# Fitting a minibinder around an aromatic patch on a quinone reductase

A surface that mixes aromatic rings with polar groups sets a binder two tasks at once. It must cover the oily faces closely, and it must offer partners to the hydrogen-bonding groups that it cuts off from water. The site considered here, on a putative NADPH-quinone reductase (modulator of drug activity B) from Bacillota, poses this problem, with tryptophan, tyrosine and phenylalanine lying beside lysine and glutamine. All structures and binding outcomes below are computed predictions, not measurements.

Target sequence: MKTIVYNHPWNGSYNHAILTKVVETFKERNQKYQIIDLYQDEFDPTYHASELKLYSRGKYENKLVGKYQSMLNSSNELIFIFPVWWYNVPAILKGFLDKVLLKDFAYIENKNGTMKGLLTNIQSVKVITTGQAPKWYIQFLAGNGIKKTFIKSTLKAVGMKNIQWIHCGYVSLAKNENRVKFLYSLPSKL

Starting minibinder, 66 residues: QLHLEDMTPEFKAGLKATLRRGLRMAKAHPDDEDADDYIAEIEGLIAATDNDDVPTVGMFMNAIHQ

Here is the predicted structure of the unmutated complex.
Amino acid sequence: MKTIVYNHPWNGSYNHAILTKVVETFKERNQKYQIIDLYQDEFDPTYHASELKLYSRGKYENKLVGKYQSMLNSSNELIFIFPVWWYNVPAILKGFLDKVLLKDFAYIENKNGTMKGLLTNIQSVKVITTGQAPKWYIQFLAGNGIKKTFIKSTLKAVGMKNIQWIHCGYVSLAKNENRVKFLYSLPSKL
Amino acid sequence: QLHLEDMTPEFKAGLKATLRRGLRMAKAHPDDEDADDYIAEIEGLIAATDNDDVPTVGMFMNAIHQ
């Protein structure tokens, strides 16, 4: 099962156009897919005190957490689609990471205090991002929050494999031709 | 909005210093799968700056100002 984690509140956005293209590609290839649409689900990214009391035991009270964990467990591939805001992931995606990737689901602690990732069923990840800044600027001059923190320190750490970062820079200033070119480049990368 | 009169020697020197920092980082990571593409893009921006290519430089400046 392919699972798309989609992160944009507006159907007229370029991120929605990317979602549409990814879905079209999977349909044309007869590939099964499902969508986690965080904004459509009205997912609350904020940790509340009652939820935090459950955290150390890997427990949750939000039914969406259980739904998302079930969807991740059925997945062999993830596709993340999100805008880069302030050189990092959007708040709602950060909340998804915080609340869903819990102890005994996404990782366990080894005896020596190191972490072992459990989500080894996820053998391929595509991280599709849009932003004003080009990829090299985000990576080398703006703190590398996508490749180093989101991909390496989070997704890889919980056991996900074969992670590719695909970025469309200059998104607000690009000519329509460049946005169309990026969309048509996506099938070869999926 | 960037204009031709904004392409002063001081502005161009500051912009090239930023671009050369990125270029050094890209060259220091030759095993990065994107390194060749980064180098080509950054060298193109340096050339655009040297040639007073206002549309290209303006696009980049707007992209790095949020």

At the start, the binder's three helices meet target Trp136 through Leu19 on helix 1, Tyr38, Glu41 and Ile42 on helix 2, and Phe60 on helix 3. The loop after helix 1 reaches target Lys135 and Gln139, while helix 3 also lies against target Tyr170 and Leu173. Every change is made in the binder, and each mutant is compared with its parent, the best design up to that point.

## The helices around target Trp136 and Tyr137

The mutant combining isoleucine 42 to phenylalanine with isoleucine 64 to tryptophan, modelled with the target, is seemingly a far weaker binder. In the parent, Ile42 rests on target Trp136 and Ile64 on target Tyr137. The mutant cannot be placed reliably, so its contacts are unknown. Large, rigid rings may crowd spaces that suit isoleucine, but either change could be responsible.

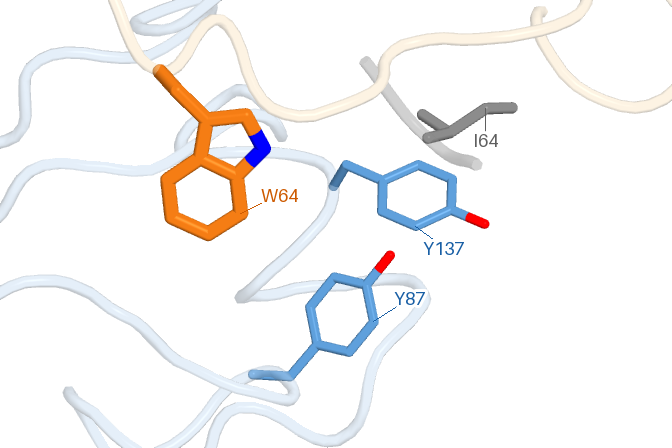
Isoleucine 64 to tryptophan, laid onto the parent's pose, with the old side chain gray, the new one orange, and target Tyr87 and Tyr137 blue. The close-ups each come from a single predicted structure, whose polar contacts are dashed; a bond that most other predictions lack is treated as absent in the text.

Carrying isoleucine 42 to histidine, the binder is predicted to be greatly impaired in binding. Isoleucine offers target Trp136 a pure hydrocarbon surface, whereas the histidine mutant settles into no dependable arrangement. A flat, polar ring is probably a poor substitute, since its nitrogens need hydrogen-bond partners when shielded from water.

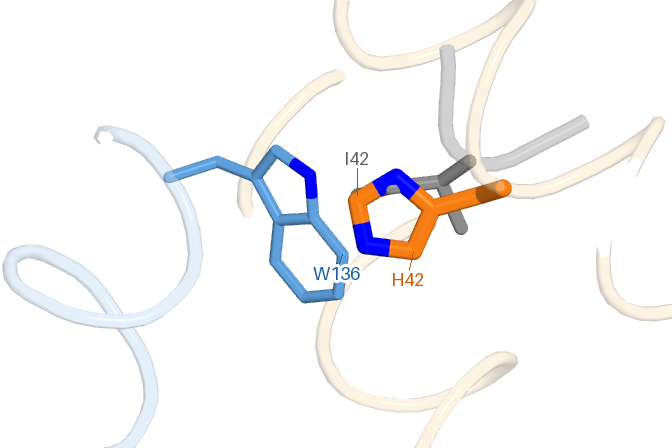
Isoleucine 42 to histidine, beside target Trp136.

With the parent as the baseline, glycine 22 to serine plus isoleucine 64 to methionine sharply lowers computed affinity. Gly22 only grazes target Trp136, Phe140 and Leu141, while Ile64 leans on target Tyr137. No trustworthy complex emerges for the mutant. Serine might push a hydroxyl into oily surroundings, or methionine might fit less snugly than isoleucine, and the pairing leaves both possibilities open.

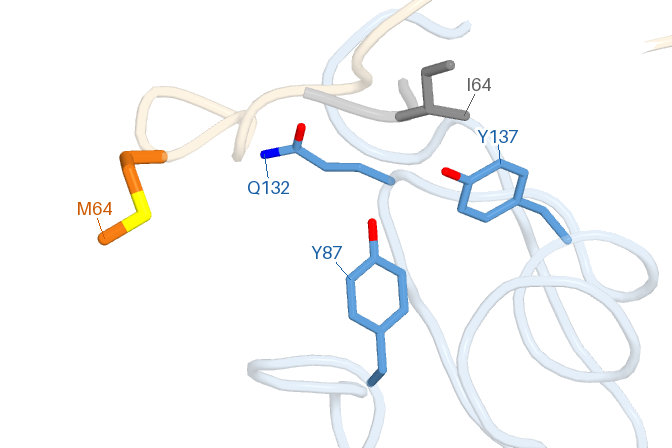
Isoleucine 64 to methionine, overlaid on the parent's pose near target Tyr87, Gln132 and Tyr137.

With glycine 22 to alanine and tyrosine 38 to asparagine, the modelled binder appears to bind more tightly. Ala22 turns a glancing contact into packing against target Trp136 and Leu141. Asn38 stays against target Trp136 but gives up tyrosine's contacts with Lys135, Gln139 and Phe140, including the hydrogen bond to Gln139.

Elsewhere, binder Thr18 replaces Arg21 against target Leu141, binder Leu45 replaces Leu19 against target Trp136, and binder Asp32 loses its hydrogen bond to target Gln139. Alanine favors helices and adds a small nonpolar surface, while removing tyrosine may let the helices settle differently. Neither change can take sole credit, and both pass into the new parent.

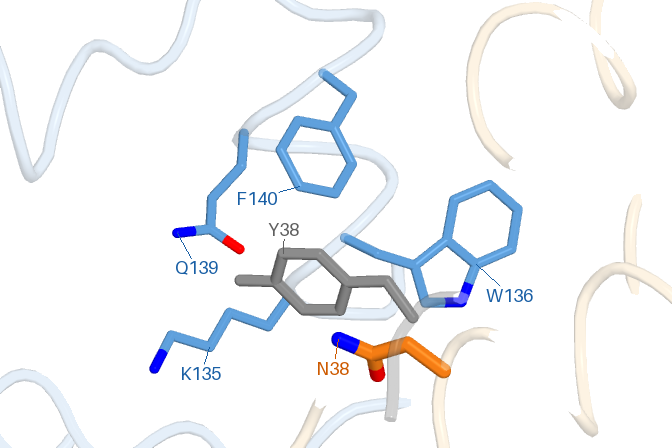
Tyrosine 38 to asparagine, among target Lys135, Trp136, Gln139 and Phe140.

In silico, the mutant with asparagine 38 to aspartate and isoleucine 42 to methionine has affinity on par with the parent. Both positions still lie against target Trp136, and binder Leu19 and Ala26 gain contact with target Trp136 and Phe140, respectively. Aspartate preserves asparagine's shape and methionine remains nonpolar, which may explain the tolerance. Neither change is kept.

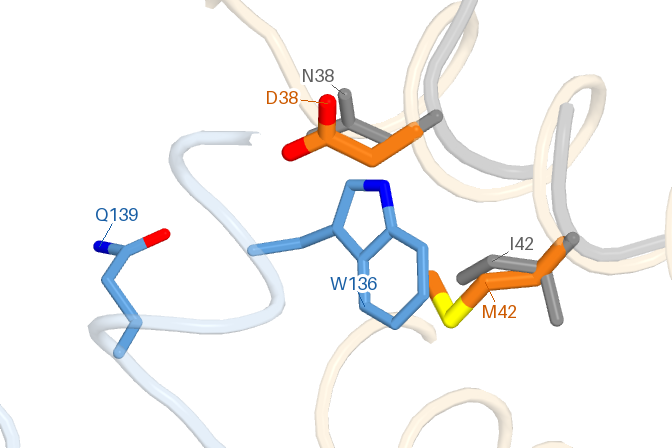
Asparagine 38 to aspartate and isoleucine 42 to methionine, with target Trp136 and Gln139.

## The flanks at target Leu141 and Tyr170

For the arginine 21 to lysine mutant, predicted binding is about level with the parent's. Either side chain merely brushes target Leu141. Exchanging one long, positive residue for another at so marginal a contact plausibly matters little, and Arg21 stays.

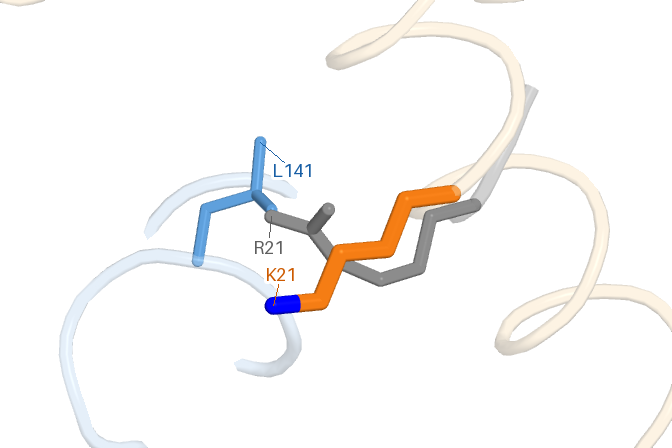
Arginine 21 to lysine, next to target Leu141.

The leucine 45 to phenylalanine mutant, modelled in the complex, is seemingly no different as a binder. Phenylalanine sits against target Trp136 as leucine does. There appears to be room for a ring here but no clear reward for it, so the parent retains Leu45.

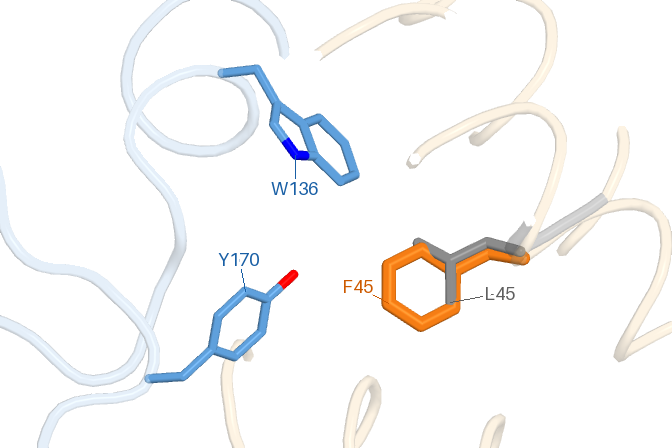
Leucine 45 to phenylalanine, near target Trp136 and Tyr170.

Carrying glutamate 41 to aspartate, the binder is severely impaired in computed binding. Glu41 both touches and hydrogen-bonds to target Trp136 and Tyr170, while the mutant's position on the target is uncertain. Aspartate keeps the charge but is shorter by a methylene group, suggesting that reach matters here.

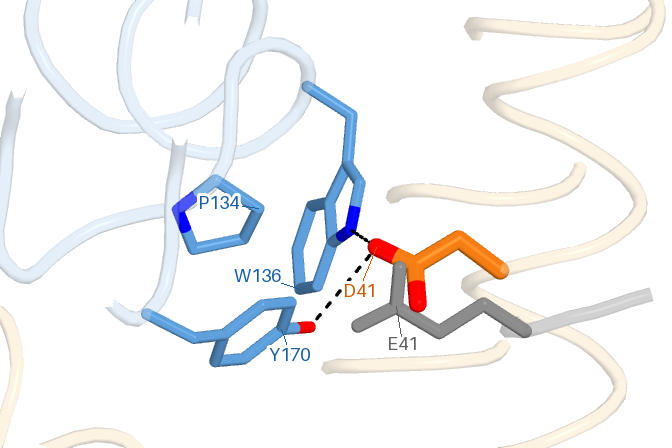
Glutamate 41 to aspartate, with target Pro134, Trp136 and Tyr170.

Against the same parent, threonine 18 to phenylalanine together with glutamate 33 to leucine greatly lowers predicted affinity. Thr18 nestles against target Leu141, and Glu33 skims target Gln164. The mutant yields no reliable structure of the complex. A bulky ring could obstruct helix 1, or leucine could disturb a polar loop, but the effects cannot be separated.

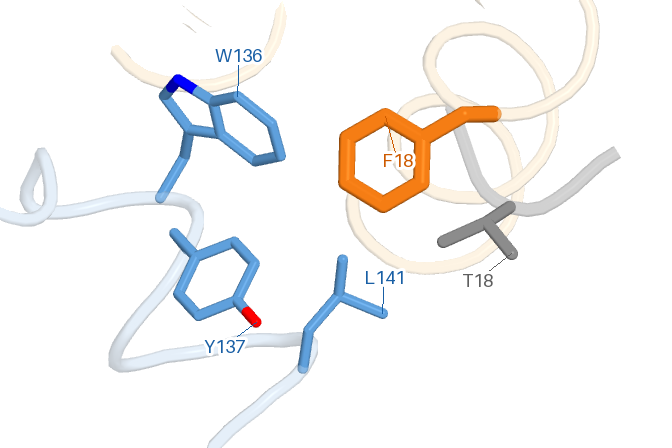
Threonine 18 to phenylalanine, beside target Trp136, Tyr137 and Leu141.

## The polar rim at target Gln132, Lys135 and Gln139

With glutamine 66 to tyrosine, the binder is expected to bind much less tightly. Gln66, at the end of the chain, makes only fleeting contact with target Trp86, Tyr87 and Gln132, and the mutant has no well-defined placement. Such light contacts do not explain so large a loss.

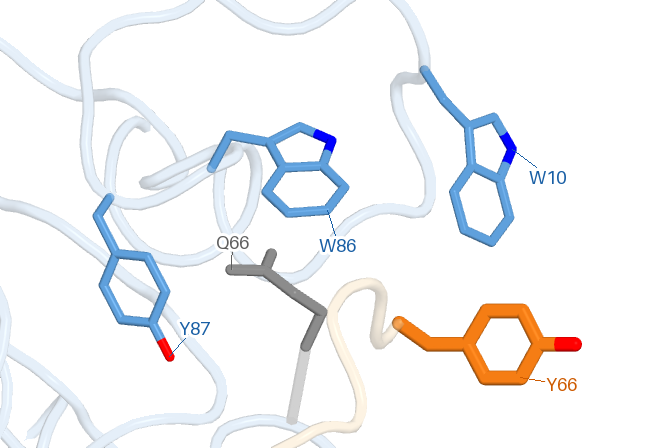
Glutamine 66 to tyrosine, superimposed on the parent's pose near target Trp10, Trp86 and Tyr87.

In silico, the asparagine 38 to glutamine mutant's affinity declines steeply. Asn38 tucks against target Trp136, but with glutamine the binder cannot be positioned with confidence. The extra methylene may put the amide in an awkward place. Size alone is an incomplete explanation, because the starting design accommodates tyrosine here, albeit alongside Gly22.

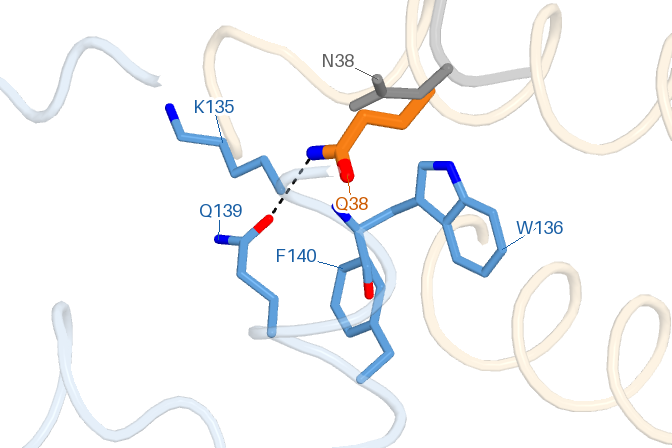
Asparagine 38 to glutamine, among target Lys135, Trp136, Gln139 and Phe140.

For the aspartate 34 to glutamine mutant, predicted binding is far stronger than the parent's. Asp34 forms a salt bridge with target Lys135. Gln34 hydrogen-bonds to that lysine instead, lies along target Lys135, Ile166 and His167, and hydrogen-bonds to the His167 backbone. Its longer, neutral side chain can both donate and accept hydrogen bonds, which probably helps it engage the target's strand.

Meanwhile, binder Asp32 takes over the salt bridge to target Lys135 and regains its bond to target Gln139. Binder Leu19 returns to target Trp136, although Ala22 slips off target Leu141. Removing a charge can thus leave a neighbor to assume its role. This mutant becomes the parent.

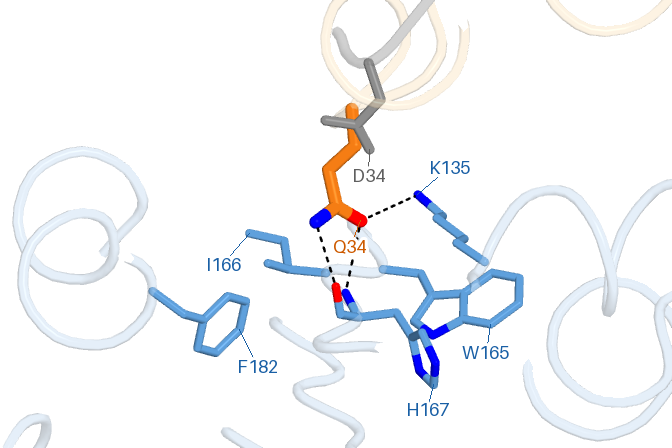
Aspartate 34 to glutamine, with target Lys135, Trp165, Ile166, His167 and Phe182.

## The groups around target Ala133, Trp136 and Tyr170

The alanine 63 to leucine mutant, modelled with the target, is seemingly a much weaker binder. Ala63 fits against target Gln132 and Tyr170, and its backbone hydrogen-bonds to that of target Ala133. Leu63 reaches target Tyr170 and Leu173 but loses the backbone bond. Packing also disappears between binder Glu41, Met59 and Phe60 and target Trp136, Tyr170 and Pro134, respectively. The larger side chain likely props helix 3 away from the surface.

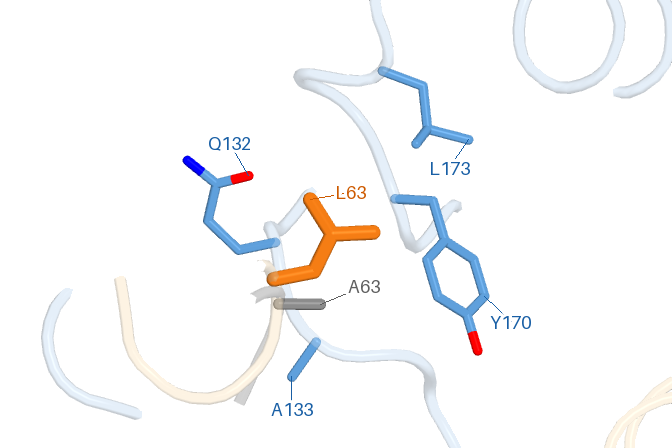
Alanine 63 to leucine, beside target Gln132, Ala133, Tyr170 and Leu173.

Carrying arginine 21 to isoleucine and asparagine 38 to valine, the binder is heavily impaired in predicted binding. In the parent, Arg21 scarcely meets target Leu141 and Asn38 rests on target Trp136. The mutant's contacts cannot be read reliably. Both replacements branch close to the backbone and remove polar groups, which may suit these helical positions poorly, though neither is tested alone.

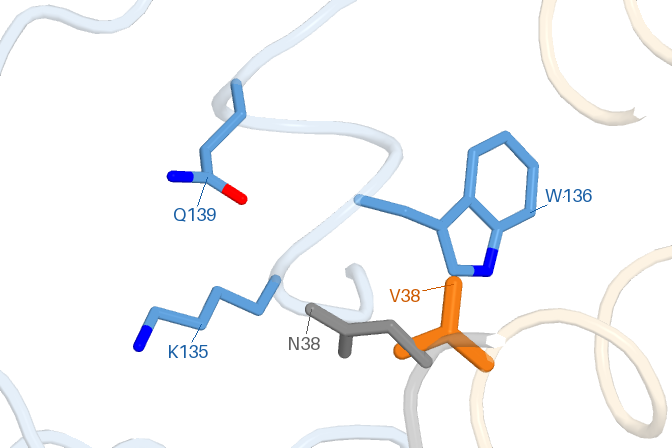
Asparagine 38 to valine, near target Lys135, Trp136 and Gln139.

With the parent as the baseline, glutamate 41 to glutamine plus glutamine 66 to methionine raises computed affinity. Gln41 keeps the packing and hydrogen bond with target Trp136 but lets go of Pro134 and Tyr170. Gln66 lies against target Gln132 in this parent, whereas Met66 finds no lasting partner. Binder Asn38 gains a hydrogen bond to target Gln139, while binder Phe60 leaves target Pro134 and binder Ile64 loses a backbone hydrogen bond to target Tyr87.

Glutamine retains glutamate's length, consistent with reach mattering more than charge at position 41. Still, the contacts do not clearly account for the gain, and neither change is isolated. Both are kept.

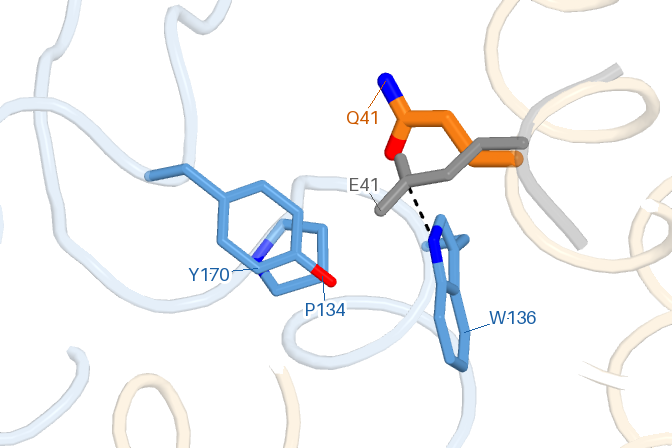
Glutamate 41 to glutamine, with target Pro134, Trp136 and Tyr170.

## The interface as a whole

The best design carries glycine 22 to alanine, aspartate 34 to glutamine, tyrosine 38 to asparagine, glutamate 41 to glutamine and glutamine 66 to methionine. It is predicted to bind far better than the starting design, with a confidently modelled interface.

Final sequence: QLHLEDMTPEFKAGLKATLRRALRMAKAHPDDEQADDNIAQIEGLIAATDNDDVPTVGMFMNAIHM

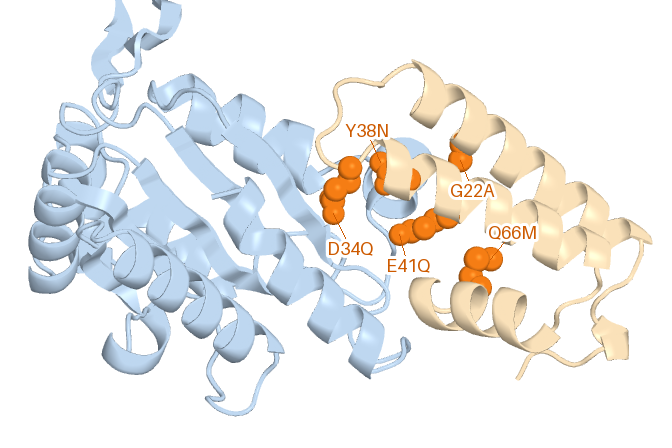
The final complex, with the target pale blue, the binder pale orange, and side chains that differ from the start as orange spheres.

The predictions favor a close nonpolar enclosure for target Trp136, supplied by binder Leu19, Ala22, Ile42, Leu45 and Phe60. Phenylalanine is tolerated at position 45, as is methionine at 42 when paired with aspartate at 38. At the enclosure's edge, they favor a short polar side chain at binder position 38 and one of glutamine's length at 41, able to hydrogen-bond to the tryptophan.

In the binder's loop, Gln34 gives the clearest predicted gain from a single change, reaching the backbone of target His167 while Asp32 and Glu33 pair with target Lys135. On helix 3, a small residue at position 63 preserves the backbone bond to target Ala133. Binder Thr18, Met25, Met59 and Ile64 cover the surrounding nonpolar surface.

The predictions argue against histidine at binder position 42, aspartate at 41, glutamine at 38, leucine at 63 and tyrosine at 66. Large rings at 18, 42 and 64 are also suspect, as are the other replacements in the poorly faring pairs, though their individual effects remain unknown. Overall, the modelled site favors snug packing and polar groups of suitable reach over added bulk.